The site in question asks a binder to solve two chemical problems at once. It lies mostly on beta strands, where greasy and aromatic side chains that benefit from burial sit among charged and polar groups that are costly to strip of water. It belongs to a DUF3781 domain-containing protein from Leuconostoc, and the sequence used may be just one domain of it.

The target: MTHELLKVIQSRVCYTDSVYQRVNKKLSRDMSPAQIEALVQRVLNNELTSILCQGKNYYIEDKIEDVVLTINRNNYRLITINKLQRTTK

The starting binder, a 122-residue nanobody: QVQLQESGGGLVQAGGSLRLSCAASGTITVILTMGWYRQAPGKERELVASITSGGITDYADSVKGRFTISRDNAKNTVYLQMNSLKPEDTAVYYCAVLAGGGADGTDFRYYWGQGTQVTVSS

Predicted complex (target, then binder):
Amino acid sequence: MTHELLKVIQSRVCYTDSVYQRVNKKLSRDMSPAQIEALVQRVLNNELTSILCQGKNYYIEDKIEDVVLTINRNNYRLITINKLQRTTK
Amino acid sequence: QVQLQESGGGLVQAGGSLRLSCAASGTITVILTMGWYRQAPGKERELVASITSGGITDYADSVKGRFTISRDNAKNTVYLQMNSLKPEDTAVYYCAVLAGGGADGTDFRYYWGQGTQVTVSS
Repeated sequence: MTHELLKVIQSRVCYTDSVYQRVNKKLSRDMSPAQIEALVQRVLNNELTSILCQGKNYYIEDKIEDVVLTINRNNYRLITINKLQRTTK
Repeated sequence: QVQLQESGGGLVQAGGSLRLSCAASGTITVILTMGWYRQAPGKERELVASITSGGITDYADSVKGRFTISRDNAKNTVYLQMNSLKPEDTAVYYCAVLAGGGADGTDFRYYWGQGTQVTVSS
């Protein structure tokens, strides 16, 4: 039951042109659009993800990829990706 | 902004137990992962345990089976139950939370507590 929502999100998630630059900035990486979309799909397909629906967004936490996805719950646009854990410092 | 209030540290004999607490308050739109880190003198800060908003946990190998992380989402509070304490657990323990603010709740930051000393004597 809980993983069915992740599969729905997986099938509907979409991207604006600006999100790819935002994700790279937030993660301090230089991924192509295809690499970012693949990362999102890996996160949404991971059985150990947590999903929280609050306000306008789904928040999907994945310890394996060490990220949290923010996806608009109404139009399924990827809003941002942030690093989940901050080790050291 | 978010304020973290830690409690529960102190001095305990080896084999003993302590329970750390960390309550988050302030202007909070959403709290995601919460956790505990520790730093012993001369060492780098390390993850001890973390727990996602959905209850998925992760533990450092050195504490598995002895420490238990839990959270109370209604109180925005995370706990660390530390059993079977050893002298090598001696460190400053820091609470950390990933919390979002901003107009649409997407401006995530890690917030850190000031740290609480845990000292385990032999």

Every structure and binding verdict here comes from computation, with no experiment behind it. Numbering runs sequentially along each chain and follows no antibody scheme. A script chooses the substitutions, and each variant is built on and compared with the working design, the best so far.

What does D to Y at position 58 do? This CDR2 aspartate rests against the target's K63. The variant is predicted to bind worse and is set aside. No reliable complex emerges, though losing a negative charge beside a lysine is a plausible cause.

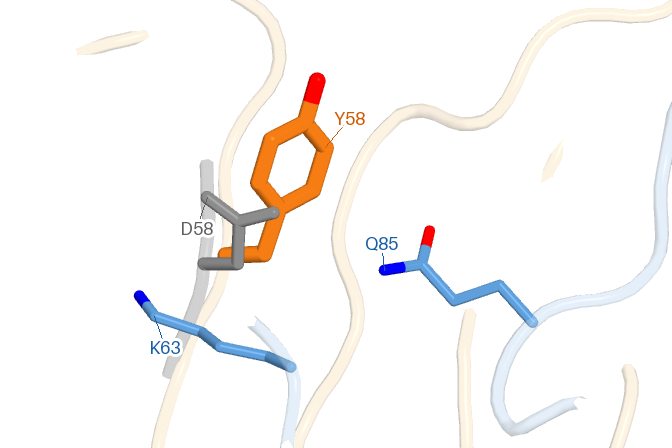
D to Y at position 58 near target K63 and Q85, with the old side chain gray, the new one orange and target residues blue. Throughout, dashed lines are the polar contacts of just the one model drawn; the description keeps to bonds found in a majority of the models.

What about I to K at position 31, L to F at 32, S to I at 50 and I to L at 56? In CDR1, I31 grazes target L52, while L32 lies on target Y59, E61 and V68. In CDR2, S50 hydrogen-bonds to target K63 and Q85, and I56 leans on K63. Predicted binding is far weaker. The model cannot place this variant convincingly, and no one substitution can be blamed.

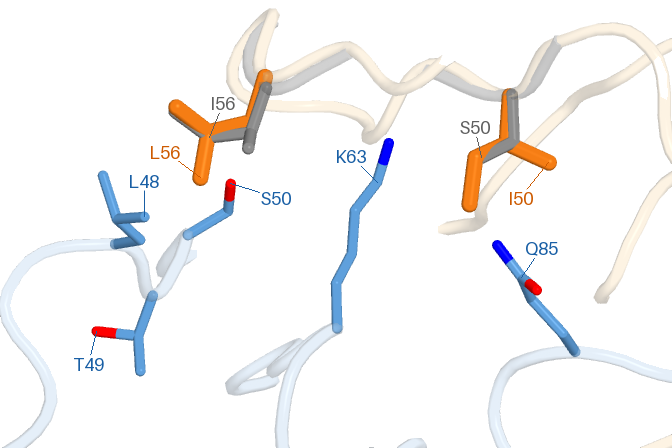
I to L at 56 and S to I at 50, laid onto the earlier pose near target S50, K63 and Q85.

How does L to F at position 32 fare alongside F to L at 108? The leucine touches target Y59, E61 and V68, and the CDR3 phenylalanine covers Y59 and N82. The calculation strongly disfavors the pair. Both alter the packing around Y59, but without a dependable structure the cause stays open.

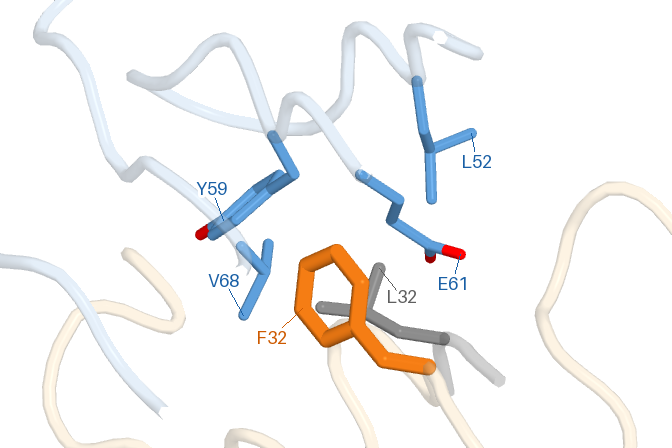
L to F at 32 beside target L52, Y59, E61 and V68.

And S to N at position 53 with F to L at 108? The CDR2 serine hydrogen-bonds to target E61 through both backbone and side chain, and the phenylalanine lies on Y59 and N82. This variant is predicted to bind better and becomes the working design. Binder N53 keeps only the backbone bond, L108 touches just N82, and binder S50 and T52 let go of target K63. Binder Y110 gains a bond to the target's K83 backbone, but the contacts do not clearly explain the improvement.

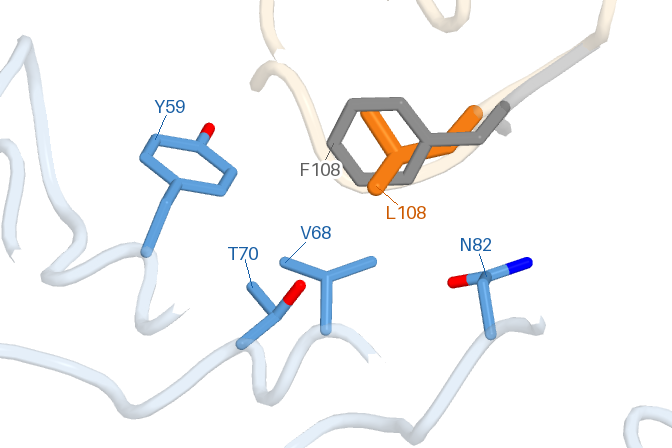
F to L at 108 among target Y59, V68, T70 and N82.

Does I to L at position 31 matter? The isoleucine only brushes target L52. The swap is computed to be favorable and is kept. The leucine has no lasting target contact, while binder Y37 settles against target R86 and binder I56 leaves target L48. The benefit is probably indirect, perhaps through the shape of CDR1.

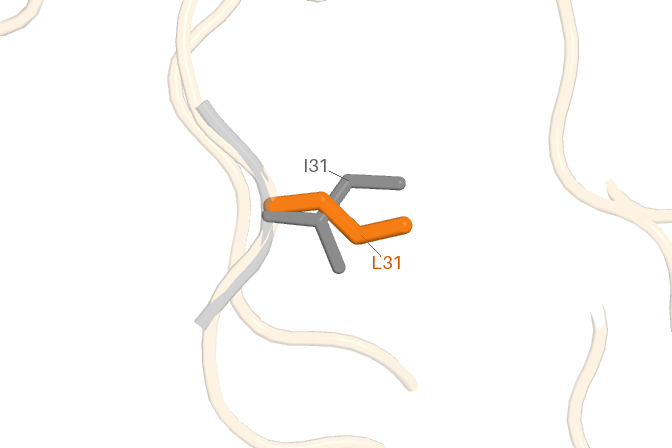
I to L at 31, with no target residue near enough to draw.

What follows from G to L at position 54 and L to I at 108? The CDR2 glycine skims target S50 and E61, and the leucine touches N82. Together they are expected to reduce affinity sharply. The binder shifts, with L54 grazing target I51 and I108 reaching Y59, V68 and N82. Binder L32 loses E61, and T33 loses both L84 and its backbone bond to E61, losses that may outweigh the new packing.

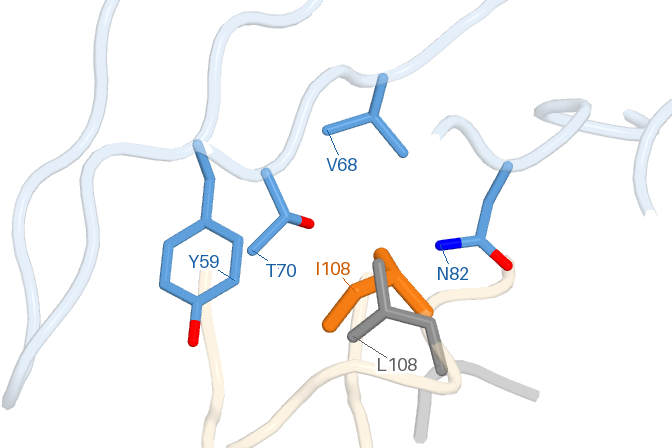
L to I at 108 near target Y59, V68, T70 and N82.

What of L to I at position 98 and D to I at 104, both in CDR3? The leucine lightly touches target V68, K83 and L84, and the aspartate's backbone bonds to N57. The variant is predicted to bind far worse. It yields no trustworthy structure, so the idea that beta-branched side chains distort the loop remains a guess.

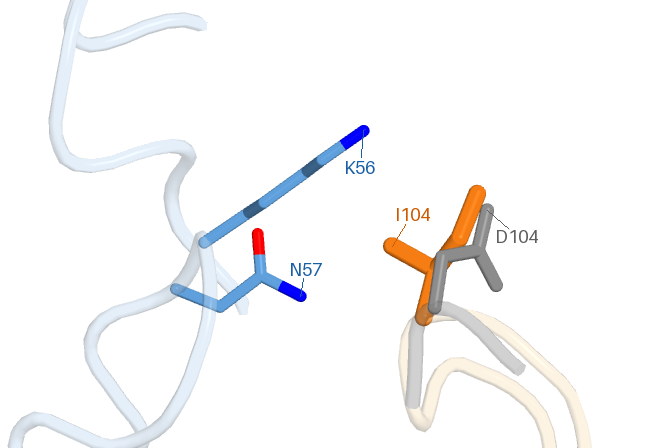
D to I at 104 beside target K56 and N57.

How do T to R at position 29, V to E at 30, G to I at 54 and G to F at 105 work together? Binder T29 and G105 make backbone bonds to target Q54 and Y59 respectively, V30 rests on Y59, and G54 skims S50 and E61. The set is computed to be very unfavorable, and no credible complex forms. Charge beside Y59 or bulk in place of glycine could be responsible.

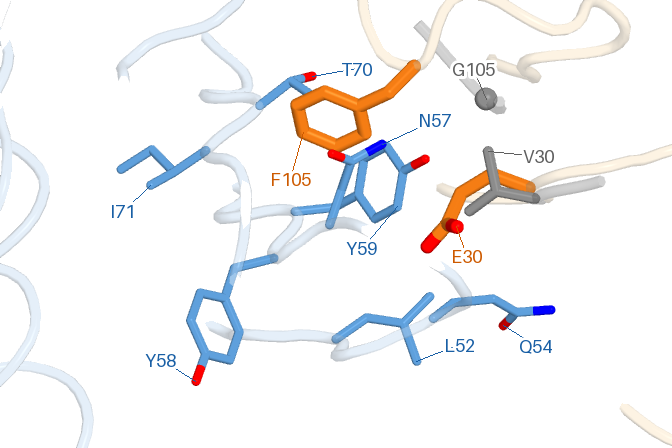
G to F at 105 and V to E at 30, laid onto the earlier pose near target Q54, N57, Y59 and T70.

What does L to F at position 32 do alone? The leucine currently lies against target Y59 and E61. Predicted binding is much weaker, and the binder finds no settled position. With these neighbors, the larger ring apparently cannot be accommodated.

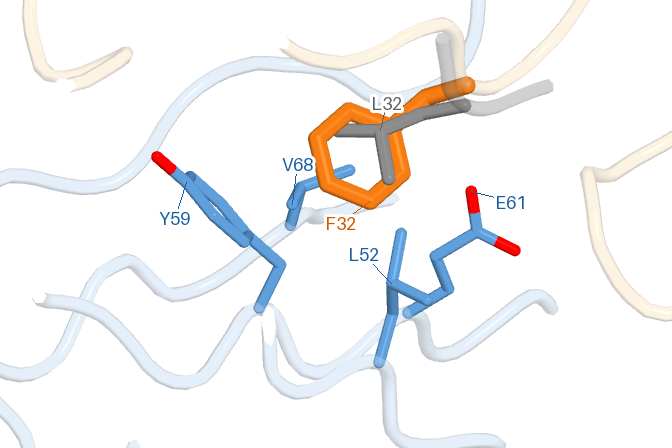
L to F at 32 among target L52, Y59, E61 and V68.

How about L to M at position 98? The leucine makes only glancing contact with target V68, K83 and L84. The calculation disfavors the change. Methionine does pack against V68, so the contacts leave the loss unexplained, although a more flexible side chain may cost more to hold still.

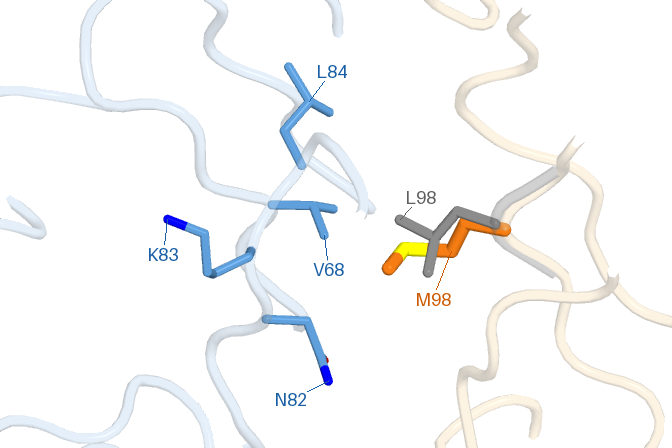
L to M at 98 near target V68, N82, K83 and L84.

What happens with G to A at position 54 and Y to R at 110? The glycine is just in reach of target S50 and E61. The CDR3 tyrosine lies along target L84, Q85 and R86 and bonds to their backbone. Predicted binding is essentially unchanged, so the working design stays. Alanine touches as lightly as glycine, while arginine bonds to the K83 and L84 backbone and lies on Q85 and T87. Binder Y37 trades R86 for Q85, and D58 loses a salt bridge to K63, so gains and losses seem to cancel.

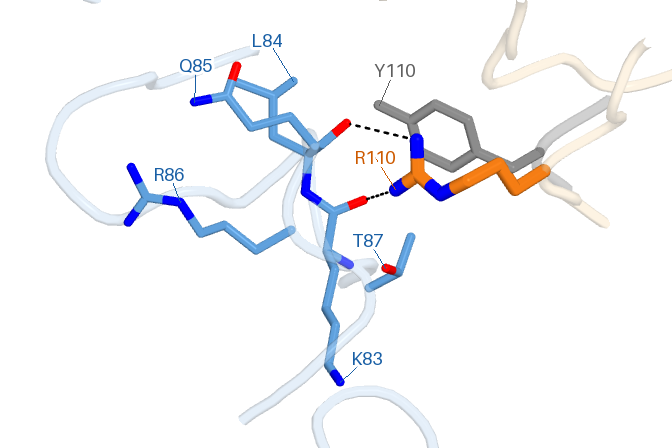
Y to R at 110 along target K83 through T87.

And G to Y at position 54 with Y to S at 110? Again the glycine skims target S50 and E61, and the tyrosine grips L84 through R86. This variant is predicted to bind much worse. Binder Y54 packs on target S50, but S110 touches only R86 and loses the backbone bonds. Serine is probably too short for that job, though Y54 may share the blame.

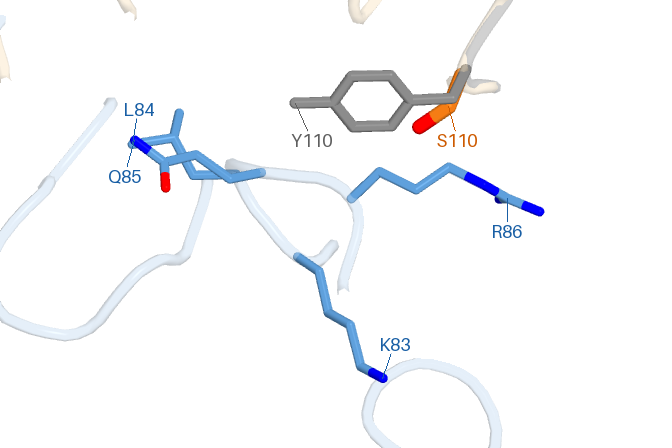
Y to S at 110 beside target K83 through R86.

What comes of T to F at position 29, L to R at 98, D to F at 104 and Y to F at 110? Binder T29 and D104 make backbone bonds to target Q54 and N57 respectively, L98 brushes V68, K83 and L84, and Y110 holds L84 through R86. A steep reduction in affinity is expected. No reliable structure results, leaving the lost tyrosine hydroxyl as one suspect among several.

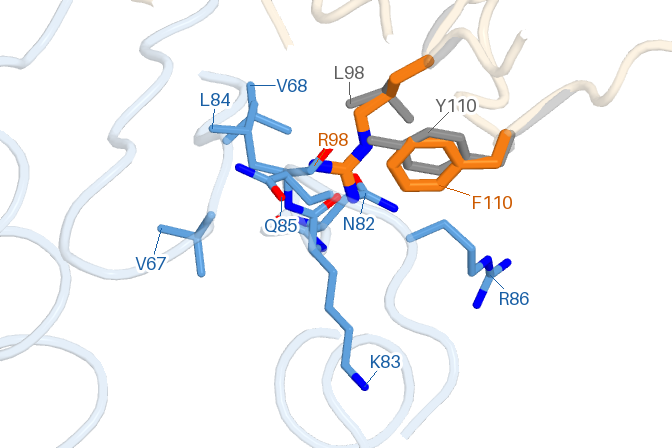
Y to F at 110 and L to R at 98, laid onto the earlier pose near target V68, K83, L84 and R86.

What about L to F at position 32, S to D at 50, G to L at 54 and G to L at 101? Binder L32 touches target Y59 and E61, S50 bonds to Q85, G54 skims target S50 and E61, and G101 in CDR3 has no lasting contact. Predicted binding is stronger, and all four substitutions enter the working design.

The binder moves, and F32 now spreads across target S50, I51, L52, Y59 and E61. Binder D50 forms a salt bridge with K63, despite sitting near the like-charged E61, while neither new leucine keeps a target contact. Binder L98 meets E61 and the T106 backbone bonds to T70, as T33 gives up L84 and its backbone bond to E61. Since F32 alone was disfavored, its companions probably enable a pose with room for the ring.

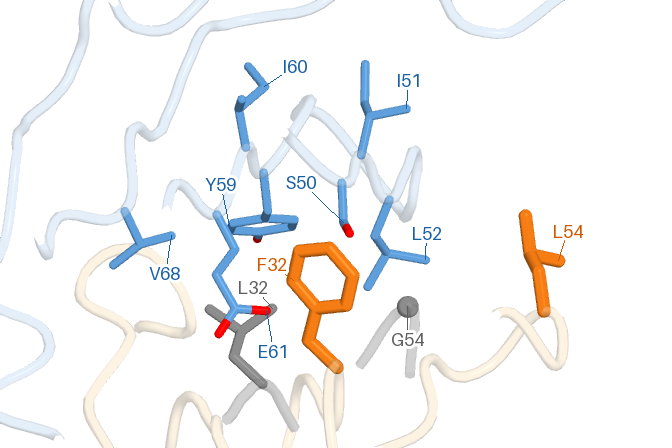
L to F at 32 and G to L at 54 near target S50, I51, L52, Y59 and E61.

How do T to V at position 33 and L to M at 108 fare? The CDR1 threonine hydrogen-bonds to target E61, and the leucine now lies on Y59 and V68. The pair is strongly disfavored by the calculation. Valine hardly reaches E61. Methionine keeps the packing and adds a backbone bond to N82, but binder D107 loses its bond to T80 and its packing on N82. Either polar loss could account for the result.

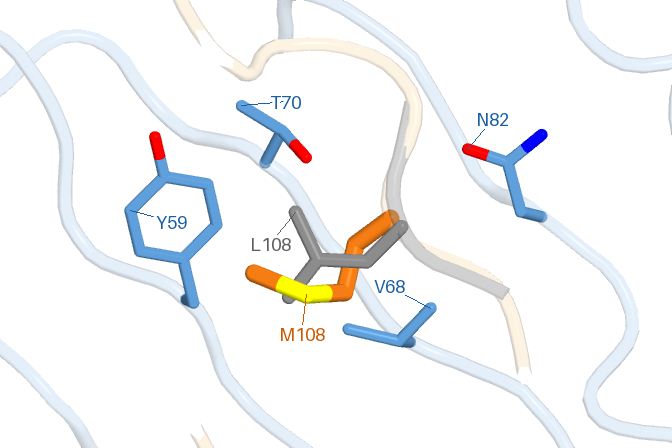
L to M at 108 among target Y59, V68, T70 and N82.

What of D to K at position 50 with G to W at 105? The aspartate pairs with target K63 near E61, and the glycine's backbone bonds to Y59. Predicted binding is far weaker, with no convincing placement. The new lysine may repel K63, and tryptophan may not fit where glycine approaches the strand.

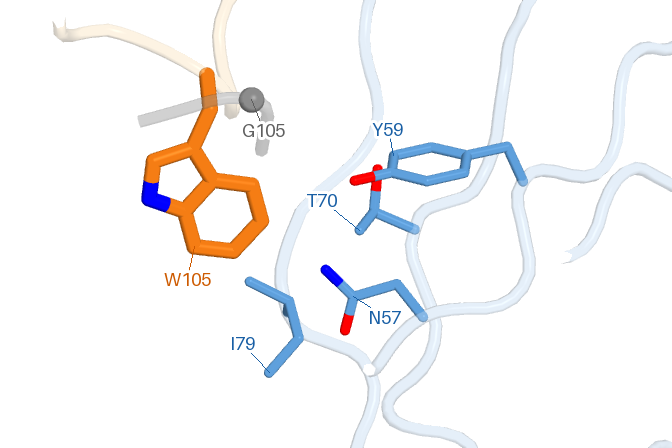
G to W at 105 near target N57, Y59, T70 and I79.

What does going back, F to L at position 32, do? The ring spans target S50, I51, L52, Y59 and E61. The reversal is computed to be highly unfavorable. Leucine reaches only Y59 and E61, and the binder shifts. T33 regains its backbone bond to E61, but binder Y37, D58 and L98 lose their respective links to target R86, K63 and E61. This isolates F32 as important in its present setting, probably because it holds the new pose.

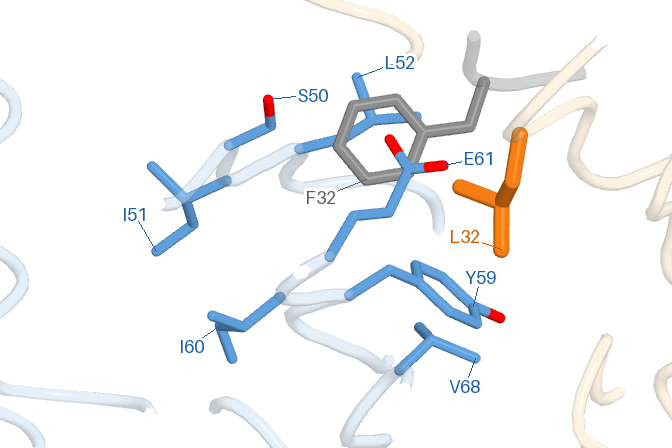
F to L at 32 beside target S50, I51, L52, Y59 and E61.

How about D to L at position 107 and L to F at 108? The CDR3 aspartate forms a salt bridge with target K26 and hydrogen-bonds to T80 and N82, while the leucine covers Y59 and V68. The variant is predicted to bind far worse. Binder L107 has no lasting contact, and although F108 adds packing on N82, G105 and T106 lose their backbone bonds. Dismantling that polar network is the likely cost.

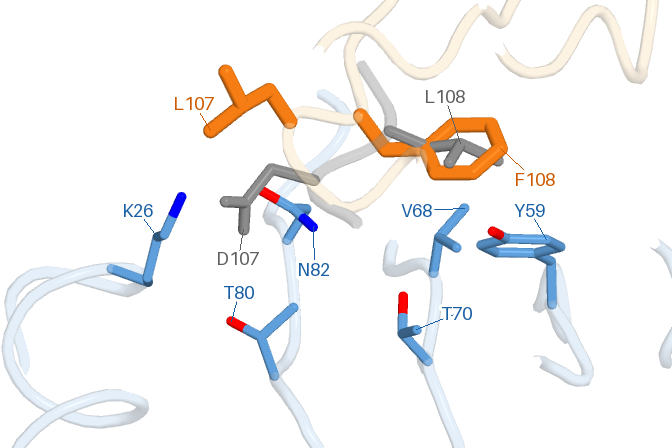
L to F at 108 and D to L at 107 near target K26, Y59, V68, T80 and N82.

And D to Y at position 107 by itself? The aspartate ties together target K26, T80 and N82. The substitution is expected to reduce affinity greatly. Tyrosine lies against K26 and T80 but makes neither the salt bridge nor the hydrogen bonds, suggesting that packing cannot replace a carboxylate here.

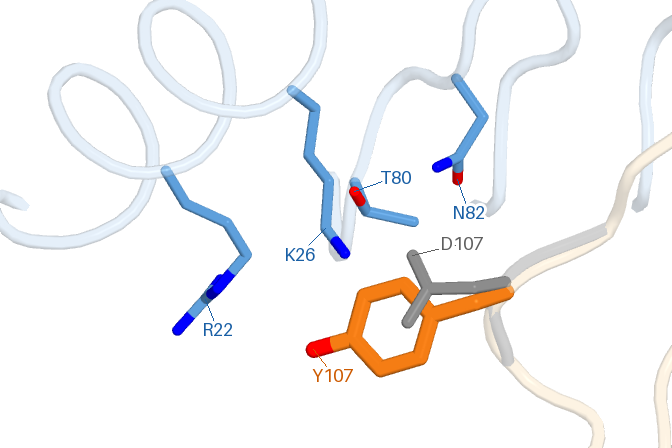
D to Y at 107 near target R22, K26, T80 and N82.

The best design overall carries L31, F32, D50, N53, L54, L101 and L108. It has a confidently modelled interface and is predicted to bind far better than the start.

Its sequence: QVQLQESGGGLVQAGGSLRLSCAASGTITVLFTMGWYRQAPGKERELVADITNLGITDYADSVKGRFTISRDNAKNTVYLQMNSLKPEDTAVYYCAVLAGLGADGTDLRYYWGQGTQVTVSS

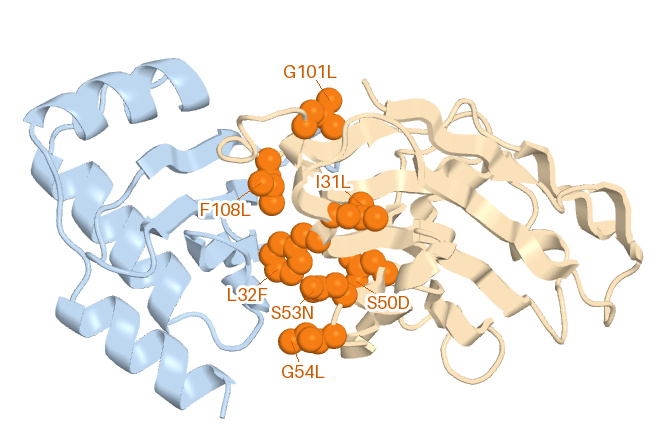
The final complex, with the target pale blue, the binder pale orange and side chains that differ from the start as orange spheres.

What does this target want? The predictions favor a hydrophobic center, with binder F32 across target L52 and Y59 and binder L108 on Y59 and V68. The ring at 32 is favored only in the company of D50, L54 and L101, whose separate contributions are unknown. Around that center, the predictions favor acids facing the target's lysines: D107 at K26, and D50 and D58 at K63. The modelled interface also has the hydroxyls of binder T33 and Y110 bonding to target E61, with Y110 and the framework residues Y37 and W112 resting on R86.

The calculations argue against trading those acids for bulky or positive side chains, or replacing L98 with methionine. With less certainty, since these came in combinations, they discourage enlarging G105, removing the hydroxyl at 33 or shortening the side chain at 110. Extra packing at the expense of a salt bridge or hydrogen bond is generally predicted to be a poor trade on this surface.